Mutating a minibinder against shikimate kinase

The target was shikimate kinase, with this sequence: MKKIILLGYMGCGKSTIAKTLSKNIGVPFVDLDQYIEKKANSSINAIFEQRGEIHFRKLEHQAFVELLNSSEPMIIGLGGGTPCYANNHELLIGENVLSVYLKASIQTLFDRLSLNKSKRPLIADKSDDELKEFIAMHLFERSFYYNQAQFTVPVDDKTIDQTVLDIVATLA

The starting minibinder had this sequence: MITKEQIIEFVASQVEEFEKLGFLEQFVKYAKRMLKKFFPGPDEIGDLEEAFDLLEEFVAARKKQ

A model of the two together, with the target as the first chain:
Amino acid sequence: MKKIILLGYMGCGKSTIAKTLSKNIGVPFVDLDQYIEKKANSSINAIFEQRGEIHFRKLEHQAFVELLNSSEPMIIGLGGGTPCYANNHELLIGENVLSVYLKASIQTLFDRLSLNKSKRPLIADKSDDELKEFIAMHLFERSFYYNQAQFTVPVDDKTIDQTVLDIVATLA
Amino acid sequence: MITKEQIIEFVASQVEEFEKLGFLEQFVKYAKRMLKKFFPGPDEIGDLEEAFDLLEEFVAARKKQ
Repeated sequence: MKKIILLGYMGCGKSTIAKTLSKNIGVPFVDLDQYIEKKANSSINAIFEQRGEIHFRKLEHQAFVELLNSSEPMIIGLGGGTPCYANNHELLIGENVLSVYLKASIQTLFDRLSLNKSKRPLIADKSDDELKEFIAMHLFERSFYYNQAQFTVPVDDKTIDQTVLDIVATLA
Repeated sequence: MITKEQIIEFVASQVEEFEKLGFLEQFVKYAKRMLKKFFPGPDEIGDLEEAFDLLEEFVAARKKQ
């Protein structure tokens, strides 16, 4: 059964886009991070603190493979780091897989993340200049892996509905 | 499959953007860190040093403009 994978940097709008896409095409949406938390009966932050990053990345890889091997069609939303670890980028390509990188410009990401930076430990204490530099460098390190997706859909200056229509066009 | 050539080409393609953003010096640091991930063995030190030299040439060319 076909799996639709959505990936992108934090602040790209992935969850809202995935939910709207799910409604539009009648396919259930599964957030990988939430799936991991349900399986572990623990938050991701707690897993990191108690068991460490290597353990989390192993759980993340196992959960991703489990969803990909399920019999049902689904939309899978990845965490921002998921493609970058445990060779998970290799799972973006496959016979029954369609992967889409939701690409936001550095300026779009800055604008969105600066509004709520206190809620994100990685960026909470950064000035505007520090935040823009952090986003640029962090995205550079991650975008190499994001570009392994089969399709790239820009999200800049678009409504959620317009972005969903663009994703649907890649499915045709 | 990611090749060493692909990572070098990706890194080189980013130089102009980071120059425009004003982060070129910082970019060199992070680009070298990324390149190291794809040249992990001790027998690859020569290839890694060549990649660093190419990166520094691209950066130097941008600074002269």

All structures and effects on binding described here were computed, not measured.

Trial 1 made the mutations I7->T/R33->L, and the binder was predicted to be looser than the starting design. In the binder's first helix, T7 still touched target F144, but offered that ring less hydrocarbon than isoleucine had. In the second helix, R33 had formed a salt bridge with target E141, whereas the uncharged L33 found no lasting partner. Either change could have accounted for the decline, and the starting sequence remained the working design.

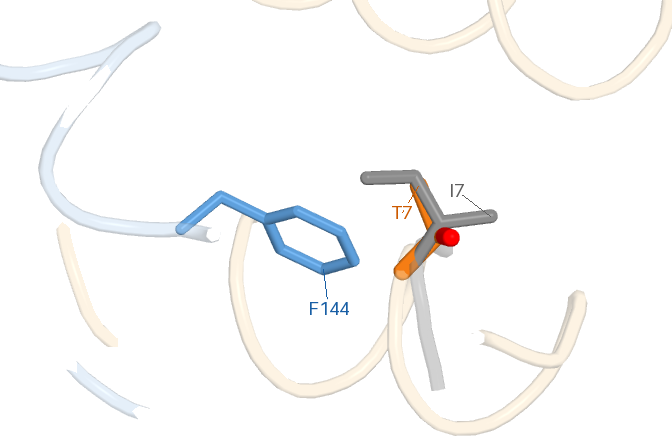
I7->T is shown beside target F144, with the old side chain in gray, the new one in orange and the target in blue. These views use one predicted model apiece and draw its polar contacts as dashes; the text follows the consensus of the predictions, so the two can differ.

Trial 2 introduced Q26->E/F27->T, and computationally this binder bound less favorably than the working design. Both positions lay in the second helix, where Q26 had rested against target E133 and F27 against target F140. The variant could not be placed reliably on the target. Putting an acid beside an acid and removing an aromatic contact were both plausible causes.

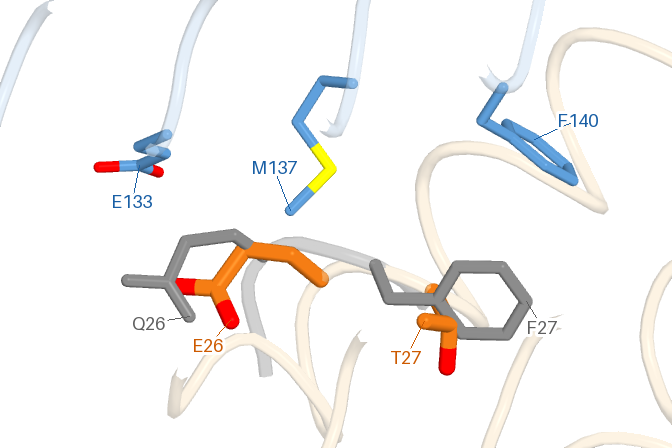
Q26->E/F27->T is shown near target E133, M137 and F140, with the variant laid onto the earlier design's pose.

Trial 3 tested Q14->E/A31->E, which made the predicted interaction much weaker than that of the working design. Binder Q14 and A31 had met target F140 from the first and second helices respectively. No dependable bound arrangement emerged with the glutamates. Burying charge against a nonpolar ring is costly, which may have been the problem at either position or both.

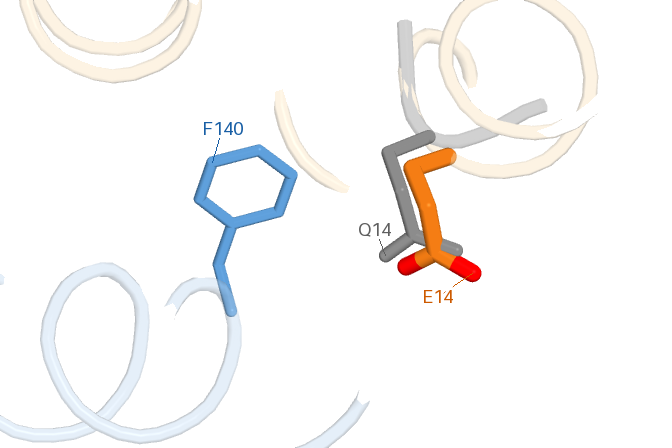
Q14->E is shown beside target F140, with the variant laid onto the earlier design's pose.

Trial 4 made F18->L/A31->S, and the binder was predicted to be far looser than the working design. In the first helix, F18 had spanned target A136, M137 and F140, while A31 had touched F140. The variant's position on the target was uncertain. Leucine offered a smaller surface and serine put a hydroxyl in a nonpolar spot, but their effects could not be separated.

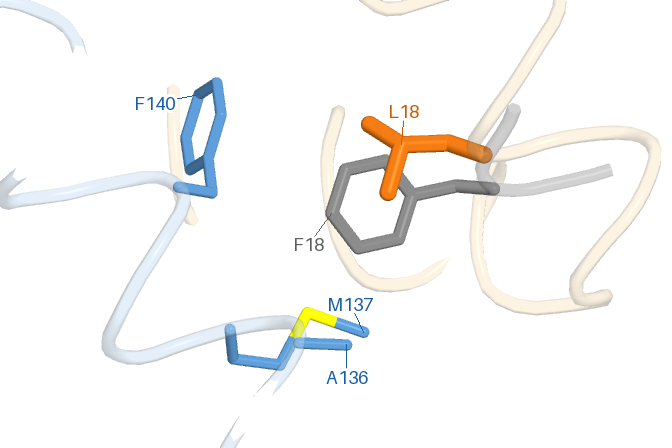
F18->L is shown near target A136, M137 and F140, with the variant laid onto the earlier design's pose.

Trial 5 introduced F23->Y, and computationally this binder bound more favorably than the working design. In the second helix, F23 had lain against target K132, E133, A136 and M137. Tyrosine kept all of these except K132, and binder Y30 gained contact with target E141. A hydroxyl may have suited this partly charged patch, although no new hydrogen bond appeared to confirm that. The mutation was carried forward.

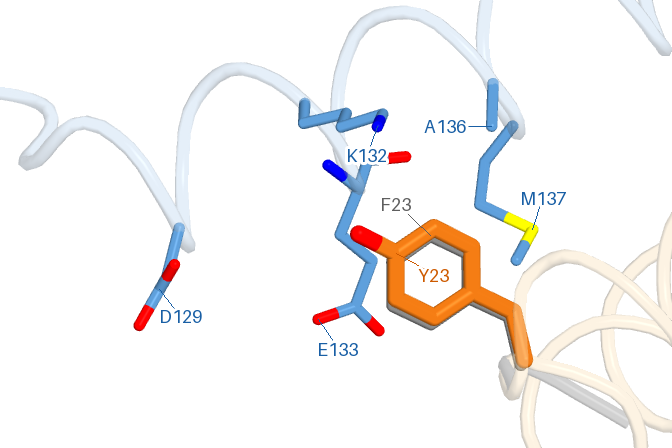
F23->Y is shown among target D129, K132, E133, A136 and M137.

Trial 6 tested Y30->F, which made the predicted interaction weaker than that of the working design. Without its hydroxyl, this second-helix ring still met target M137 and F140 but no longer reached E141. Binder F18 and Y23 also lost target M137, and binder A31 lost F140, though binder L21 picked up target I106. In this design, the hydroxyl may have helped settle the surrounding side chains.

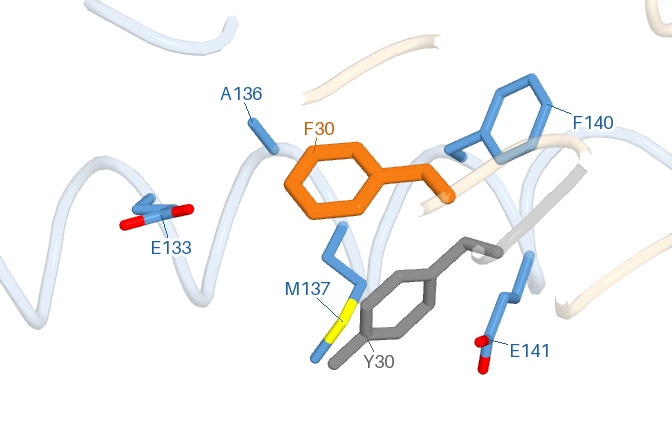
Y30->F is shown with target E133, A136, M137, F140 and E141.

Trial 7 made A31->N, and the binder was predicted to be far looser than the working design. The alanine's methyl group had sat against target F140, and the asparagine variant had no trustworthy bound structure. Because this mutation stood alone, it showed that position 31 was sensitive in its own right. A larger, polar side chain probably fitted poorly so close to the ring.

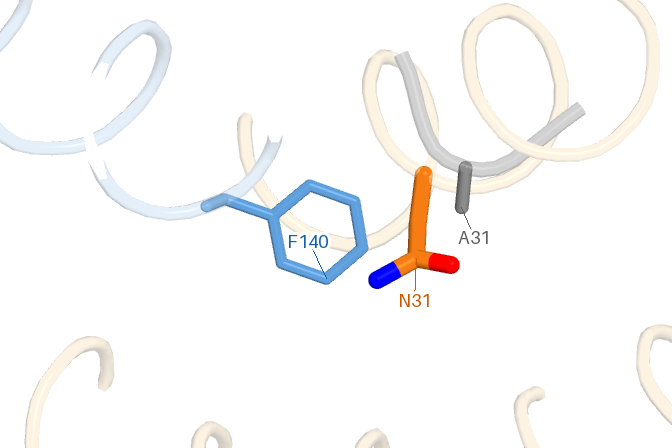
A31->N is shown beside target F140.

Trial 8 introduced E17->D/F27->W, and computationally this binder bound less favorably than the working design. In the first helix, E17 had only grazed target I106, and D17 grazed target K103 instead. F27 had lain against target F140, which the larger W27 hardly reached. Binder contacts with target H89 and M137 also fell away. The extra bulk may have been hard to seat, although the aspartate could have contributed. The working design was unchanged.

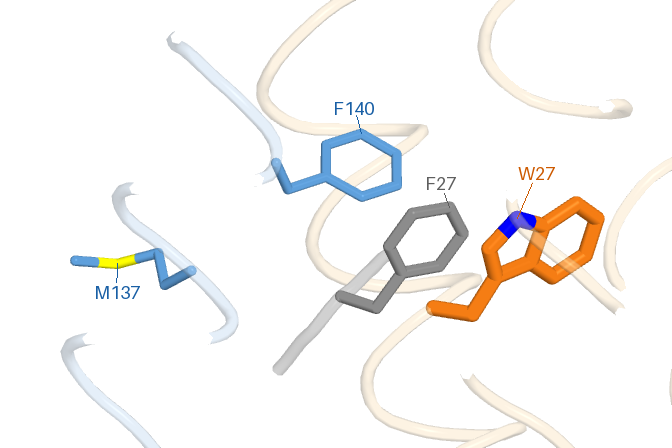
F27->W is shown near target M137 and F140.

Trial 9 tested I2->H, which made the predicted interaction weaker than that of the working design. In the binder's N-terminal loop, I2 had touched target H89 and F144, and histidine kept only F144. Binder E17 gained a hydrogen bond to the backbone of target I106, but binder F18 and Y23 lost target M137, and binder Y30 lost target E141. A polar ring seemed less suited to position 2 than an aliphatic side chain.

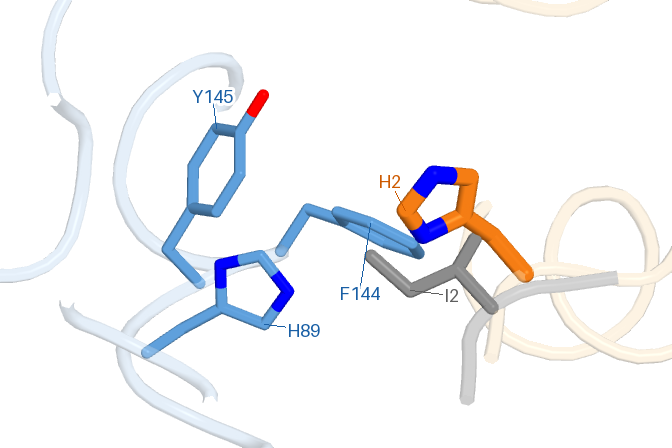
I2->H is shown with target H89, F144 and Y145.

Trial 10 made F18->Y/Y23->M, and the binder was predicted to be tighter than the working design. Y18 kept the phenylalanine's contacts with target A136 and F140, traded M137 for I106, and hydrogen-bonded to the backbone of A136. M23 stayed against target E133 and A136 while giving up M137. Binder E17 and L21 also engaged target I106, E17 through a backbone hydrogen bond, although some contacts elsewhere lapsed.

A ring that keeps its nonpolar contacts while adding a hydrogen bond was an appealing explanation, but the flexible methionine could equally have helped. Both mutations entered the working design.

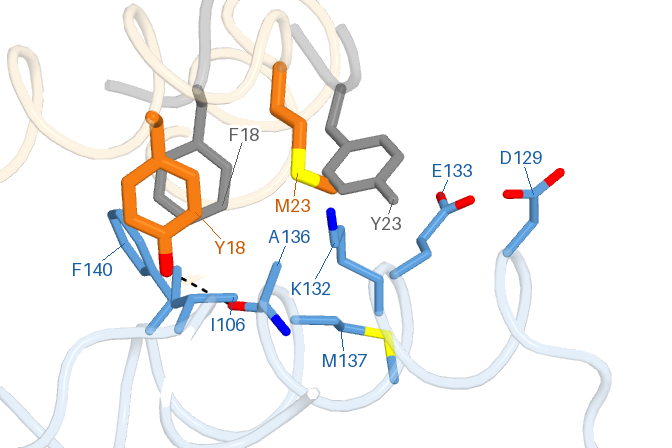
F18->Y/Y23->M is shown with target I106, D129, K132, E133, A136, M137 and F140.

Trial 11 introduced A31->M/F38->L, and computationally this binder bound less favorably than the working design. M31 still met target F140. Farther along the second helix, F38 had lain against target Y145, whereas L38 touched F144 instead. Binder R33 gained a salt bridge with target E141, while binder K37 no longer nestled against that residue. Crowding at 31 or the missing ring at 38 could have explained the result, and neither mutation was kept.

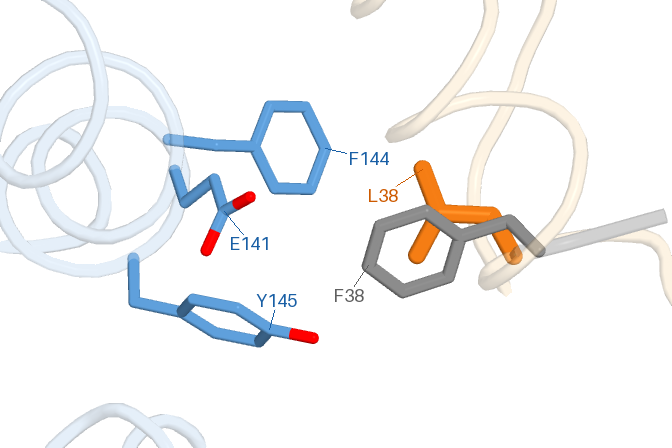
F38->L is shown near target E141, F144 and Y145.

Trial 12 tested A31->Q/F38->L, which made the predicted interaction much weaker than that of the working design. Q31 touched target F140, and L38 again exchanged target Y145 for F144. Binder K37 now lost its salt bridge to target E141 too, while binder R33 again formed one. Only position 31 distinguished this variant from the previous one. Since glutamine and methionine are similar in size, the steeper decline suggested that polarity carried a cost there.

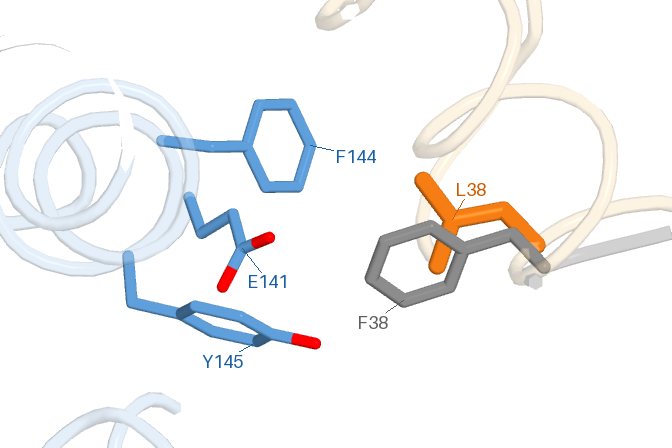
F38->L, from the variant also carrying A31->Q, is shown near target E141, F144 and Y145.

Trial 13 made Y18->S, and the binder was predicted to be far looser than the working design. The tyrosine had bridged target I106, A136 and F140 and hydrogen-bonded to the A136 backbone. With serine, no convincing placement was found. Serine also has a hydroxyl, but it was presumably too short to reach the same backbone or cover the nonpolar surface.

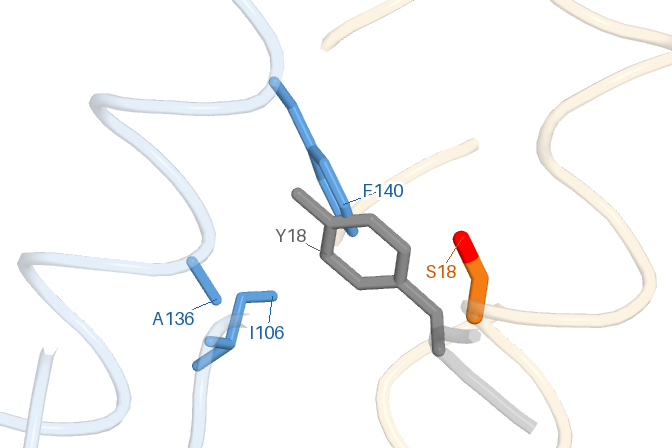
Y18->S is shown near target I106, A136 and F140.

Trial 14 introduced I2->V, and computationally this binder bound comparably to the working design. Valine preserved the loop's contact with target F144. It is branched and nonpolar like isoleucine, which probably explained why it was tolerated where histidine had fared worse. With no clear gain, I2 stayed.

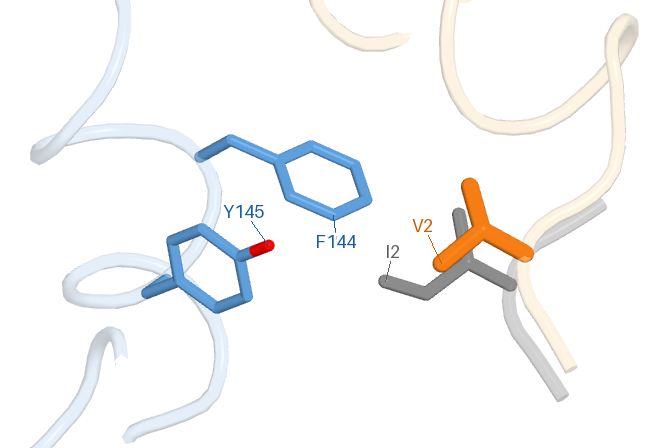
I2->V is shown beside target F144 and Y145.

Trial 15 tested Y30->F/R62->V, which made the predicted interaction weaker than that of the working design. F30 touched target A136, M137 and F140 just as tyrosine had, and position 62, in the third helix, had no persistent target contact with either residue. Binder A31 lost target F140 while binder Q14 regained it, and binder R33 replaced K37 as the salt-bridge partner of target E141. The mutated residues' own contacts did not explain the decline.

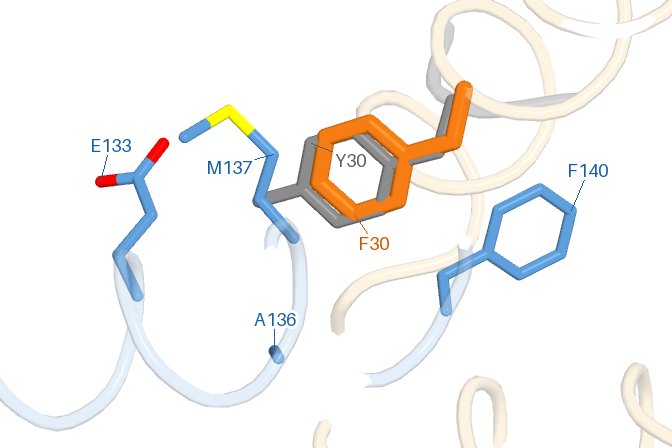
Y30->F is shown with target E133, A136, M137 and F140.

Trial 16 made L21->W, and the binder was predicted to be looser than the working design. In the first helix, leucine had touched target I106, and tryptophan extended to Q107 and K132 as well. However, binder A31 lost target F140 and binder K37 lost target E141, even as Q14 and R33 of the binder picked up those residues. The bulky ring may have shifted the binder, so that touching more of the target did not mean fitting it better.

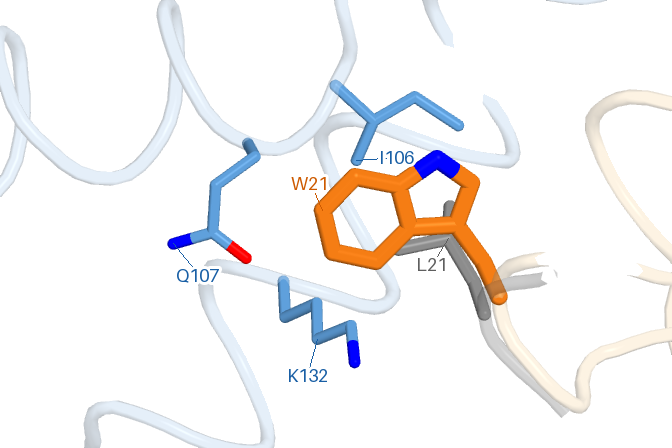
L21->W is shown against target I106, Q107 and K132.

Trial 17 introduced F10->H/Q14->L, and computationally this binder bound more favorably than the working design. In the first helix, F10 had lain against target F140, S143 and F144. H10 kept S143 and F144 and formed a hydrogen bond to the backbone of F140. Q14 had been only skimming target F140, S143 and N147, whereas L14 settled against F140. Binder V11 also reached F140, and binder M34 reached target E141.

The pair seemed to divide the work, with a polar ring serving the backbone and a leucine covering the aromatic side chain, but neither was tested alone. Both were carried forward.

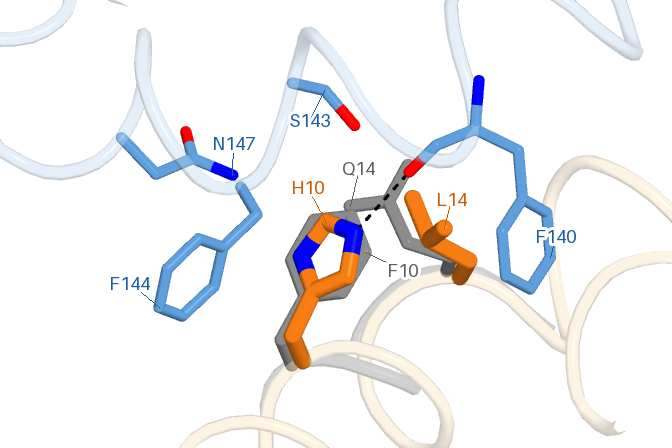
F10->H/Q14->L is shown with target F140, S143, F144 and N147.

Trial 18 tested Y30->F/E49->K, which left the predicted interaction about as strong as that of the working design. Y30 had by now formed a hydrogen bond with target E133. F30 gave this up but kept target A136, M137 and F140. Position 49, in the third helix, stayed clear of the target before and after. The hydroxyl may have mattered less in this design, or the lysine may have compensated indirectly. The working design kept Y30 and E49.

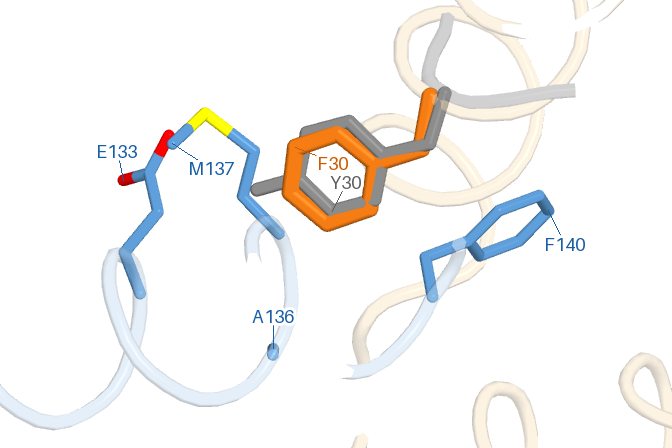
Y30->F is shown near target E133, A136, M137 and F140.

Trial 19 made L21->F/A31->E, and the binder was predicted to be far looser than the working design. Like tryptophan, F21 reached beyond target I106 to Q107 and K132. E31 scarcely met target F140, against which alanine had sat. Binder H10 and Y18 gained backbone hydrogen bonds and binder E17 a salt bridge with target K103, yet these did not compensate. Earlier results made the charge at 31 a likely cause, though bulk at 21 may have added to it.

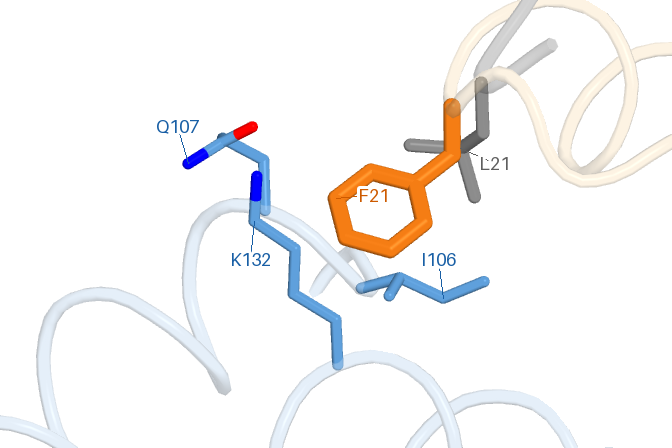
L21->F is shown against target I106, Q107 and K132.

The best design overall came from trial 17. It carried F10->H/Q14->L/F18->Y/F23->M relative to the start and was predicted to bind far better, with a confidently modelled interface.

Its sequence was: MITKEQIIEHVASLVEEYEKLGMLEQFVKYAKRMLKKFFPGPDEIGDLEEAFDLLEEFVAARKKQ

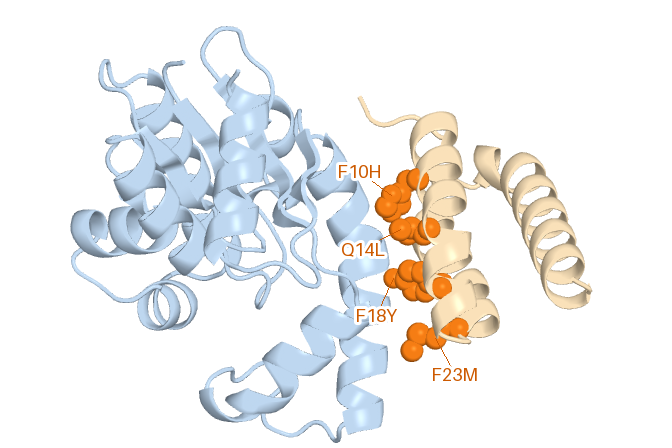
The whole final complex is shown with the target in pale blue, the binder in pale orange and the side chains that differ from the start as orange spheres.

The predictions favored a binder whose first two helices enclosed target F140 in largely nonpolar side chains, here V11, L14, Y18, F27, Y30, A31 and M34. Target F144 was covered by binder I2, Q6, I7, H10 and M34, with valine an acceptable alternative at position 2, and binder F38 met target Y145. At the other end, binder L21 lay against target I106, and binder M23 against target K132 and A136.

Polar groups were favored where they had a partner. Binder Y18 and H10 combined ring contacts with hydrogen bonds to the target backbone at A136 and F140 respectively, although each arrived with a second mutation. Binder K37 paired with target E141, and binder Y30 with target E133. Variants with phenylalanine at 30 never improved on tyrosine.

Above all, the predictions favored keeping alanine at binder position 31, where every variant with a polar or charged residue fared far worse, and keeping a large aromatic residue at 18. They also argued against histidine at 2 and bulky rings at 21 and, less certainly because those mutations came in pairs, against replacing the phenylalanines at 27 and 38.